# Redesigning an antibody Fv against a DUF7742 protein

The target is a DUF7742 domain-containing protein from Paracoccaceae.

Target sequence: MRTITHADVVRVARSVMRVPEPCVRAEISRYLAQAHAADLYRKRFGRIHPFWGNGSLGGAVPHLPAGCMEHSLSSPAYLRAIASVIEAVLDWRDRAE

Starting Fv, with heavy (HC) and light (LC) chains each numbered sequentially: VH: EVQLVESGGGLVQPGGSLRLSCAASGFTLDDGEVHWVRQAPGKGLEWVARIDLEDGTTRYADSVKGRFTISADTSKNTAYLQMNSLRAEDTAVYYCAKAVQDDDDDGQYVWGQGTLVTVSS VL: DIQMTQSPSSLSASVGDRVTITCRASQDISSFGYSFLAWYQQKPGKAPKLLIYWTNKLQSGVPSRFSGSGSGTDFTLTISSLQPEDFATYYCQQGLKKTDTFGQGTKVEIK

Modelled complex:
């Protein structure tokens, strides 16, 4: 998987704001796996994955709906979404190690 | 048009060292992975090592870990395999291989012709 | 390292035959409904050639008589109608884990 940026974390957090809480971690894990697969697709076969992009985490996230609002770090729901993304990334790195 | 060319093979005694080169032409070694794969005489393919050209991450087969080092020099458009503490079982034809990165999904997968390494007393 | 076991080790077939080669991994190499498996063809004295990538994707310039399938631990290369130019040794390769692994090869001889 390519280097994860703060913009990638924000994009994933925004995409899971409407996901029911019990499903959030599974959804984030799916994005991480898709980004990893797209990265391998690019590195080893020289191609961009048609659905999952070029291997960036943000590129694996579906297009956000039109009119999706910016969220404030003062929003507890948004902070929880960000924390969930960070925890999932840490768990992913531990398993990859 | 696109090509990989290995060089640097030869005869070496056990415990010796060699450095193999994999020179690219027709494309740039600036993204993706370079792989080294070897084939002992009359045997199958054995993956040896890879390098990720984006972040420099390397991986090695257990049979060569600690003895071989893969690297790349983008200014020379060339990848390398430094082989130390060579053993008779390292005798093989060594290939380098790479997918040519292509945003148009018209990619090519390129192998070099191979270079023979013989480790013998 | 993951062991990749091909079957059969060799076979003889006639032009026009359907040929099936299998590859079994020592552990599951699938992830989220995809498997990172490639198939290569090698003719005597030549470097290998990529045939199939991503389990079932046909490499550019490879005839459509070649196809791949499988998931988990069991994978298959199929040649639907064998041609004289198809005599070669075939290798599977996995690359999802930290290291890559080739199968031991399957030699296809034309009768």
């Amino acid at each position: 998987m390519r280097t994860i940026t703060h913009a990638d974390v924000v994009r994933v957090a925004r995409s899971v704001m409407r996901v029911p809480e019990p499903c959030v971690r599974a959804e984030i894990s799916r994005y991480l796996a898709q980004a990893h697969a797209a990265d391998l697709y690019r590195k080893r076969f020289g191609r961009i994955h048609p659905f999952w992009g070029n291997g960036s985490l943000g590129g694996a996230v579906p297009h956000l709906p039109a009119g999706c609002m910016e969220h404030s770090l003062s929003s507890p729901a948004y902070l929880r979404a960000i924390a969930s993304v960070i925890e999932a990334v840490l768990d992913w790195r531990d398993r990859a190690e | 048009e696109v090509q990989l060319v290995e060089s640097g093979g030869g005869l070496v005694q056990p415990g010796g060292s060699l450095r193999l080169s994999c020179a690219a032409s027709g494309f740039t070694l600036d993204d993706g992975e370079v792989h080294w794969v070897r084939q002992a005489p009359g045997k199958g393919l054995e993956w040896v090592a890879r390098i990720d050209l984006e972040d420099g991450t390397t991986r090695y087969a257990d049979s060569v870990k600690g003895r071989f080092t893969i690297s790349a020099d983008t200014s020379k458009n060339t990848a390398y395999l430094q082989m130390n503490s060579l053993r008779a079982e390292d005798t093989a034809v060594y290939y380098c291989a790479k997918a040519v990165q292509d945003d148009d999904d018209d990619g090519q997968y390129v192998w070099g012709q191979g270079t023979l390494v013989t480790v013998s007393s | 390292d993951i062991q990749m076991t091909q079957s059969p080790s060799s076979l003889s077939a006639s032009v026009g035959d359907r040929v099936t080669i299998t590859c079994r991994a020592s552990q599951d190499i699938s992830s989220f409904g995809y498997s990172f498996l490639a198939w290569y063809q090698q003719k005597p004295g030549k470097a290998p050639k990529l045939l199939i990538y991503w389990t079932n994707k046909l490499q550019s310039g490879v005839p459509s008589r070649f196809s791949g399938s499988g998931s988990g631990t069991d994978f298959t290369l199929t040649i639907s109608s064998l041609q004289p130019e198809d005599f070669a040794t075939y290798y599977c390769q996995q690359g999802l884990k930290k290291t890559d692994t080739f199968g031991q090869g399957t030699k296809v001889e034309i009768k």

All structures here are computed, and the effect of each replacement is judged from those predictions rather than measured.

## Round 1

What happens with A to R at position 99, in HC CDR3?

Result: The replacement is strongly disfavored by the calculation. HC A99 rests against target F45, whereas the variant cannot be placed reliably. A long cation probably fits poorly here, close to target K43 and R44. The starting design remains the incumbent.

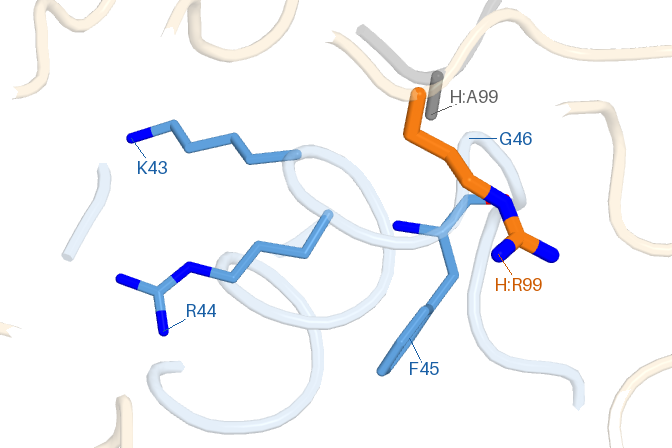
A to R at HC position 99 near target K43, R44, F45 and G46, with the old side chain gray, the new one orange and target residues blue. Here and below, any dashes link polar atoms that lie close in one sampled model; the text goes by what most predictions agree on, which may be fewer bonds.

## Round 2

What follows from E to W at position 54, in HC CDR2, together with G to D at position 95, in LC CDR3?

Result: The pair is expected to reduce affinity sharply and is discarded. HC E54 forms salt bridges with target R2 and R42, and the LC G95 backbone hydrogen-bonds to target R44. The variant has no dependable binding geometry. Lost charge pairing or a buried carboxylate could each be responsible.

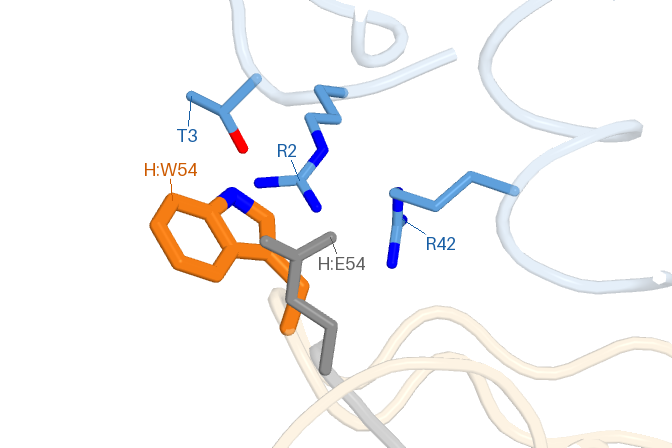
E to W at HC position 54, with target R2, T3 and R42.

## Round 3

How does Y to H at position 109, in HC CDR3, compare with the incumbent?

Result: It is predicted to be tolerated, with no gain, and is not kept. Either ring only grazes target R44. Backbone hydrogen bonds to target K43 and G46 disappear, while HC A99 and Q101 gain packing against target R44 and G46, respectively. These shifts may cancel.

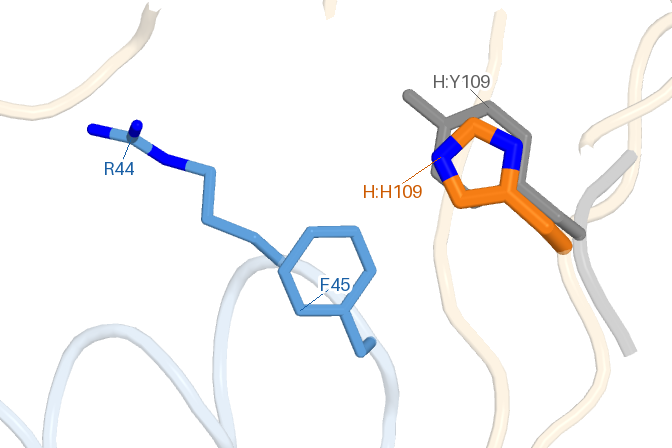
Y to H at HC position 109, with target R44 and F45.

## Round 4

What is the effect of Q to S at position 101 and Y to M at position 109, both in HC CDR3?

Result: The design ranks about level, so the incumbent stays. HC Q101 hydrogen-bonds to the backbone of target R42, while serine bonds to that of G46. HC M109 remains marginal to target R44. A new salt bridge from HC D106 to target R47 may offset the lost backbone bonds to target K43 and G46.

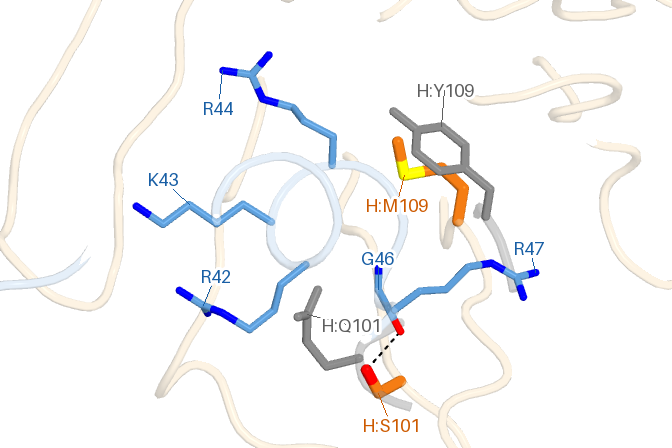
Q to S at HC position 101 and Y to M at HC position 109, with target R42, K43, R44, G46 and R47.

## Round 5

How does the design respond to Y to W at position 109, in HC CDR3, plus Y to S at position 34, in LC CDR1?

Result: It ranks worse and is dropped. In the incumbent, HC Y109 hardly reaches target R44, while LC Y34 lies against target W52. The variant's placement is uncertain. Losing that aromatic contact is a plausible cause, but the bulkier HC tryptophan could also contribute.

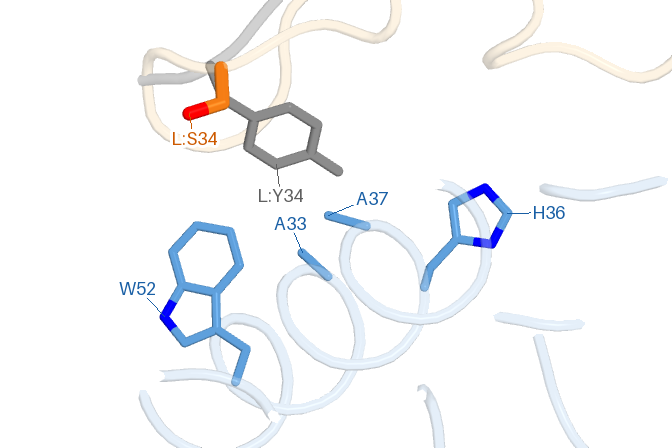
Y to S at LC position 34, with target A33, H36, A37 and W52.

## Round 6

What does G to F at position 95, in LC CDR3, do on its own?

Result: The modelled interface improves, and this design becomes the incumbent. Glycine offers a backbone hydrogen bond to target R44, whereas phenylalanine presses against L40, R44 and F45 on the target helix. LC F36 also gains contact with target H36, and LC W54 with target L40. Covering this largely nonpolar patch apparently outweighs the contacts lost, including a backbone bond to target G46.

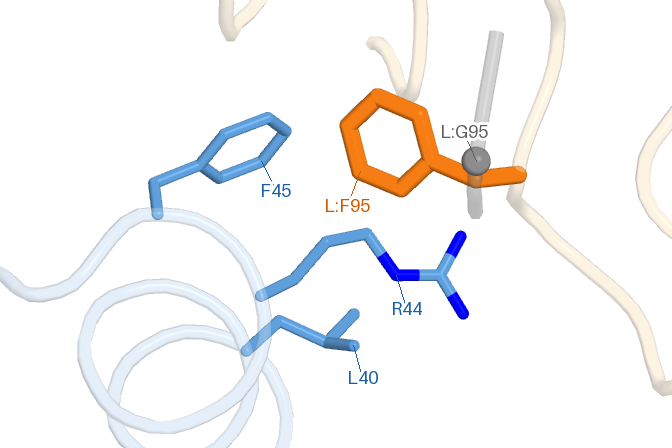
G to F at LC position 95, with target L40, R44 and F45.

## Round 7

What comes of Y to L at position 53, in the LC framework, and W to M at position 54, in LC CDR2?

Result: The modelled interface deteriorates, so neither is retained. LC Y53 contacts target F45 and R47 and hydrogen-bonds to the latter; leucine meets target R44 and F45 but cannot make that side-chain bond. LC W54 spans target A37, L40, Y41 and F45, while methionine reaches only Y41 and W52. Broad rings seem to suit this surface, though the two effects cannot be separated.

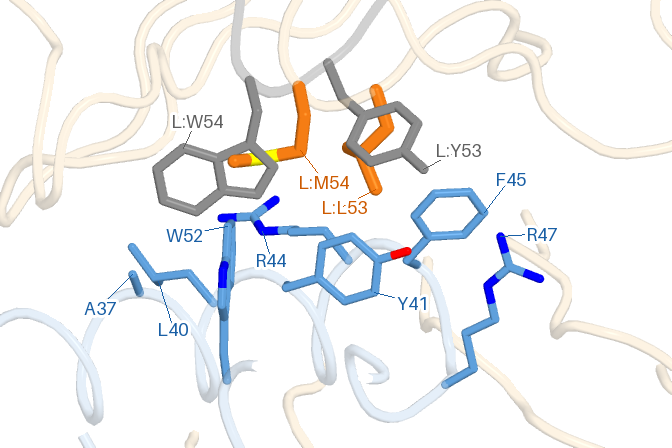
Y to L at LC position 53 and W to M at LC position 54, with target A37, L40, Y41, R44, F45, R47 and W52.

## Round 8

Does D to P at position 106, in HC CDR3, alter the prediction?

Result: The ranking is essentially unchanged, and the incumbent stands. The HC D106 backbone hydrogen-bonds to target R47, which proline merely brushes. Neither that bond nor the negative charge appears essential.

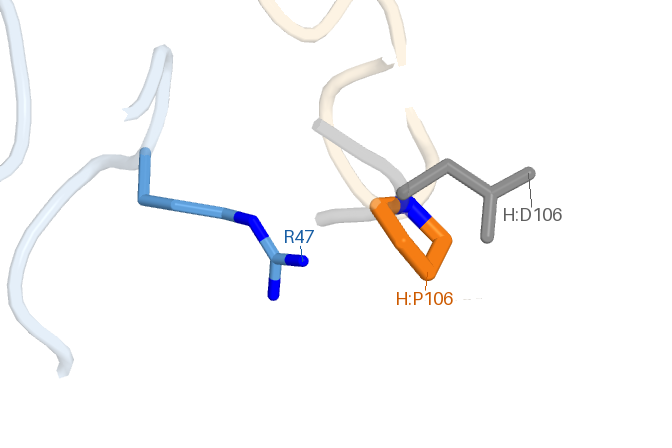
D to P at HC position 106, with target R47.

## Round 9

How does F to L at position 95, in LC CDR3, fare?

Result: This replacement is expected to reduce affinity, so phenylalanine stays. Leucine still touches target R44 and F45 and restores the backbone bond to R44, but it misses L40. Hydrogen bonds from HC E33 and Q101 to the target backbone also go, despite some new packing. The site seems to need the ring's reach as well as its hydrophobicity.

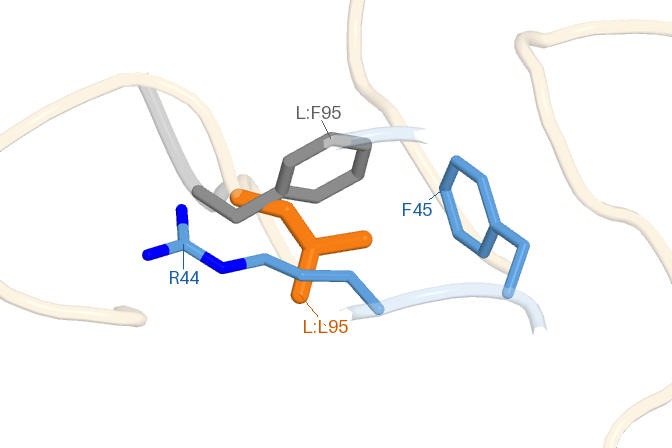
F to L at LC position 95, with target R44 and F45 and the old binder laid onto the new pose.

## Round 10

What about L to T at position 96, in LC CDR3?

Result: It is predicted to be neutral and is not adopted. LC L96 only skims target H36, and threonine makes no lasting contact, so there is probably little to lose. Added packing against target A37 and Y41 elsewhere brings no net benefit.

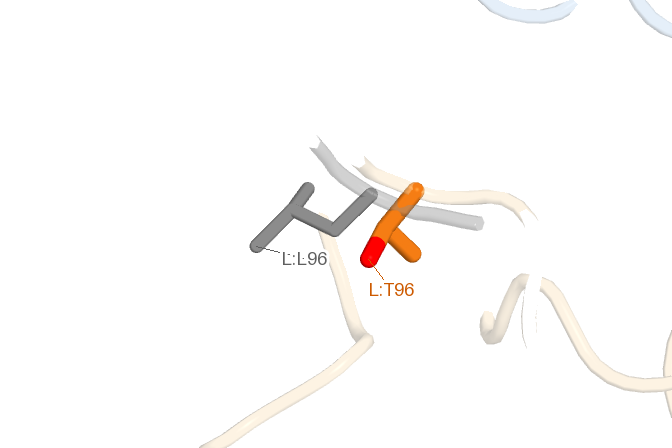
L to T at LC position 96, with no target residue near enough to draw.

## Round 11

What is the consequence of D to N at position 100, in LC CDR3?

Result: It is predicted to be severely damaging and is rejected. LC D100 forms a salt bridge with target R44, and with asparagine no trustworthy complex emerges. The amide has nearly the same shape but no charge, which points to the charge as the essential feature.

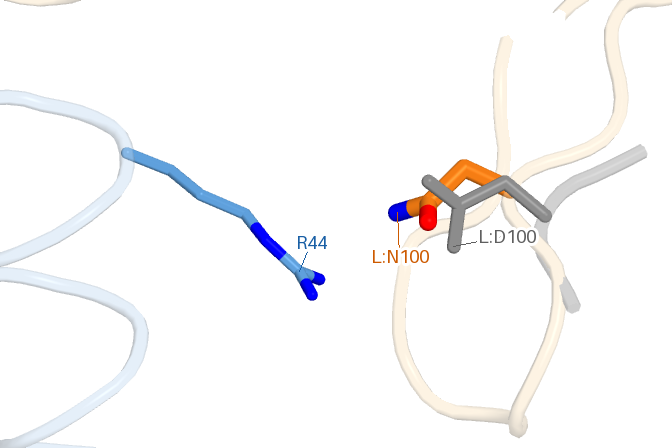
D to N at LC position 100, with target R44.

## Round 12

What happens when D to P at position 106, in HC CDR3, accompanies K to F at position 97, in LC CDR3?

Result: The combination is favored by the calculation, and both replacements enter the incumbent. LC K97 has no persistent target contact, while phenylalanine nestles against target H36, W92, R95 and A96, bridging two helical segments. The LC L96 backbone gains a hydrogen bond to target H36, and HC H35 meets target R44. Proline again gives up the bond to target R47. Since it is neutral alone in round 8, the phenylalanine probably supplies the gain.

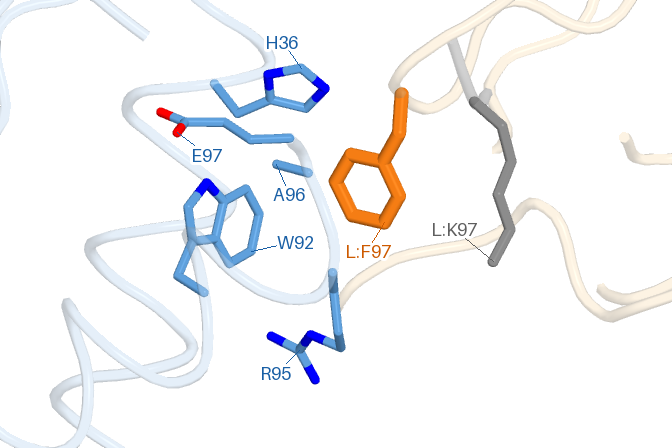
K to F at LC position 97, with target H36, W92, R95, A96 and E97.

## Round 13

How does S to L at position 60, in LC CDR2, affect the interface?

Result: The calculation shows no clear preference, and serine stays. Both residues lie at the fringe of target R47. The added hydrophobic bulk presumably finds little to cover beside this charged loop residue.

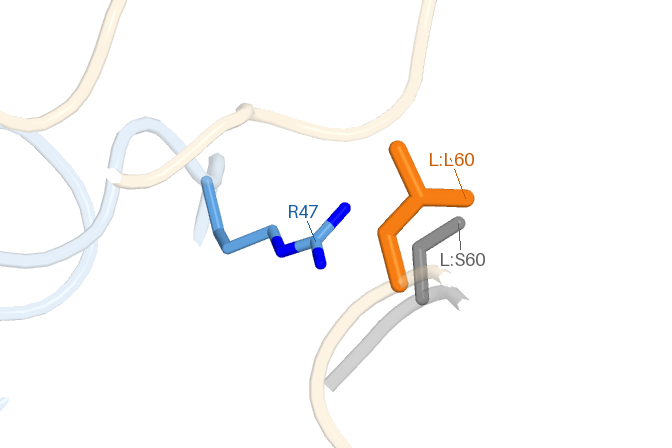
S to L at LC position 60, with target R47.

## Round 14

What does F to Q at position 36, in LC CDR1, change?

Result: The design ranks far worse and is set aside. LC F36 sits against target H36 and L40, whereas glutamine holds no stable contact. LC F95 also loses target L40, LC F32 loses target S29, and the LC L96 bond to target H36 disappears. The ring likely supports a packing cluster that a flexible, polar side chain cannot maintain.

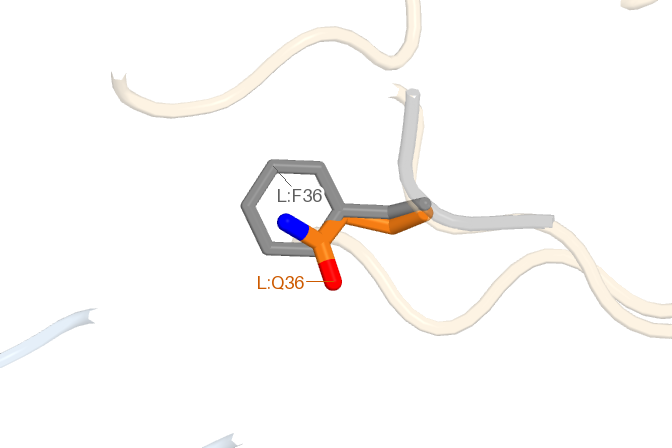
F to Q at LC position 36, with the old binder laid onto the new pose and no target residue near enough to draw.

## Round 15

What is the outcome of E to S at position 54, in HC CDR2, with G to L at position 107, in HC CDR3?

Result: The pair is strongly disfavored by the calculation, leaving the incumbent in place. HC E54 pairs with target R2 and R42, and HC G107 lightly touches target G46 and R47. The variant's binding position is unresolved. Serine removes the charge and leucine may crowd the target loop, but neither is tested alone.

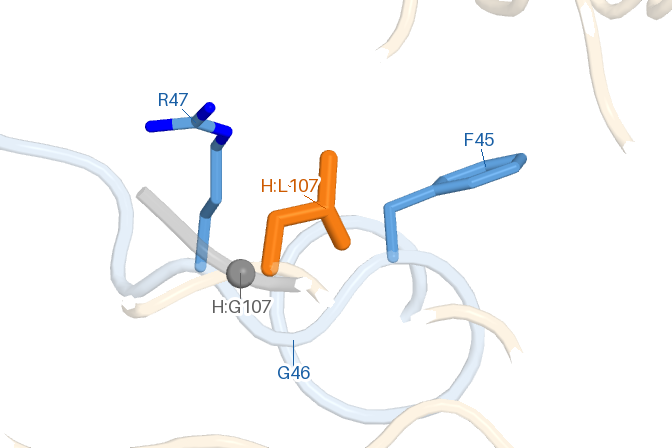
G to L at HC position 107, with target F45, G46 and R47.

## Round 16

How does S to L at position 31, in LC CDR1, compare?

Result: It is expected to enhance affinity greatly and joins the incumbent. Serine scarcely reaches target A33 and W92, while leucine fits against both. Burying these nonpolar surfaces seems to more than repay a lost hydrogen bond from LC K98 to the target E97 backbone.

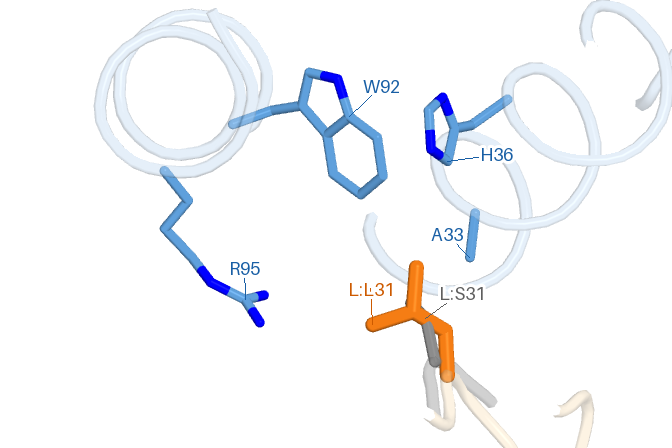
S to L at LC position 31, with target A33, H36, W92 and R95.

## The final design

The round 16 design is the best overall and ranks far better than the start, with a confidently modelled interface. It carries D to P at HC position 106, plus S to L at position 31, G to F at position 95 and K to F at position 97 in the LC.

Final sequence: VH: EVQLVESGGGLVQPGGSLRLSCAASGFTLDDGEVHWVRQAPGKGLEWVARIDLEDGTTRYADSVKGRFTISADTSKNTAYLQMNSLRAEDTAVYYCAKAVQDDDDPGQYVWGQGTLVTVSS VL: DIQMTQSPSSLSASVGDRVTITCRASQDISLFGYSFLAWYQQKPGKAPKLLIYWTNKLQSGVPSRFSGSGSGTDFTLTISSLQPEDFATYYCQQFLFKTDTFGQGTKVEIK

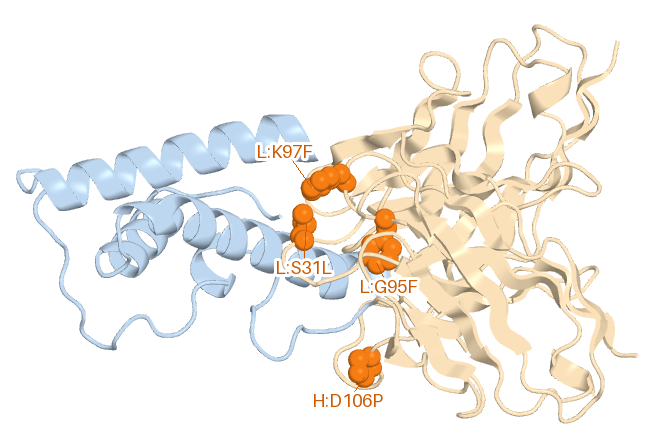
The whole final complex, with the target pale blue, the binder pale orange and side chains that differ from the start as orange spheres.

## What this target wants

The predictions favor hydrophobic LC side chains along the target's helices: F95 over target L40 and F45, F36 against target H36 and L40, F97 between target H36 and W92, and L31 beside target A33 and W92. They also support keeping the aromatic LC Y34, Y53 and W54, although these are tested only in paired replacements.

The target's basic residues call for acidic partners. The clearest case is LC D100 opposite target R44. HC D31, E33, D52 and E54 also form modelled salt bridges around target R2, R42, K43 and R44, but their individual contributions are untested.

HC positions 106 and 109 and LC positions 60 and 96 offer little gain with the residues tried. The calculations argue against neutralizing LC D100, putting arginine in place of the small HC A99, or exchanging the rings at LC positions 36 and 95 for smaller or polar side chains.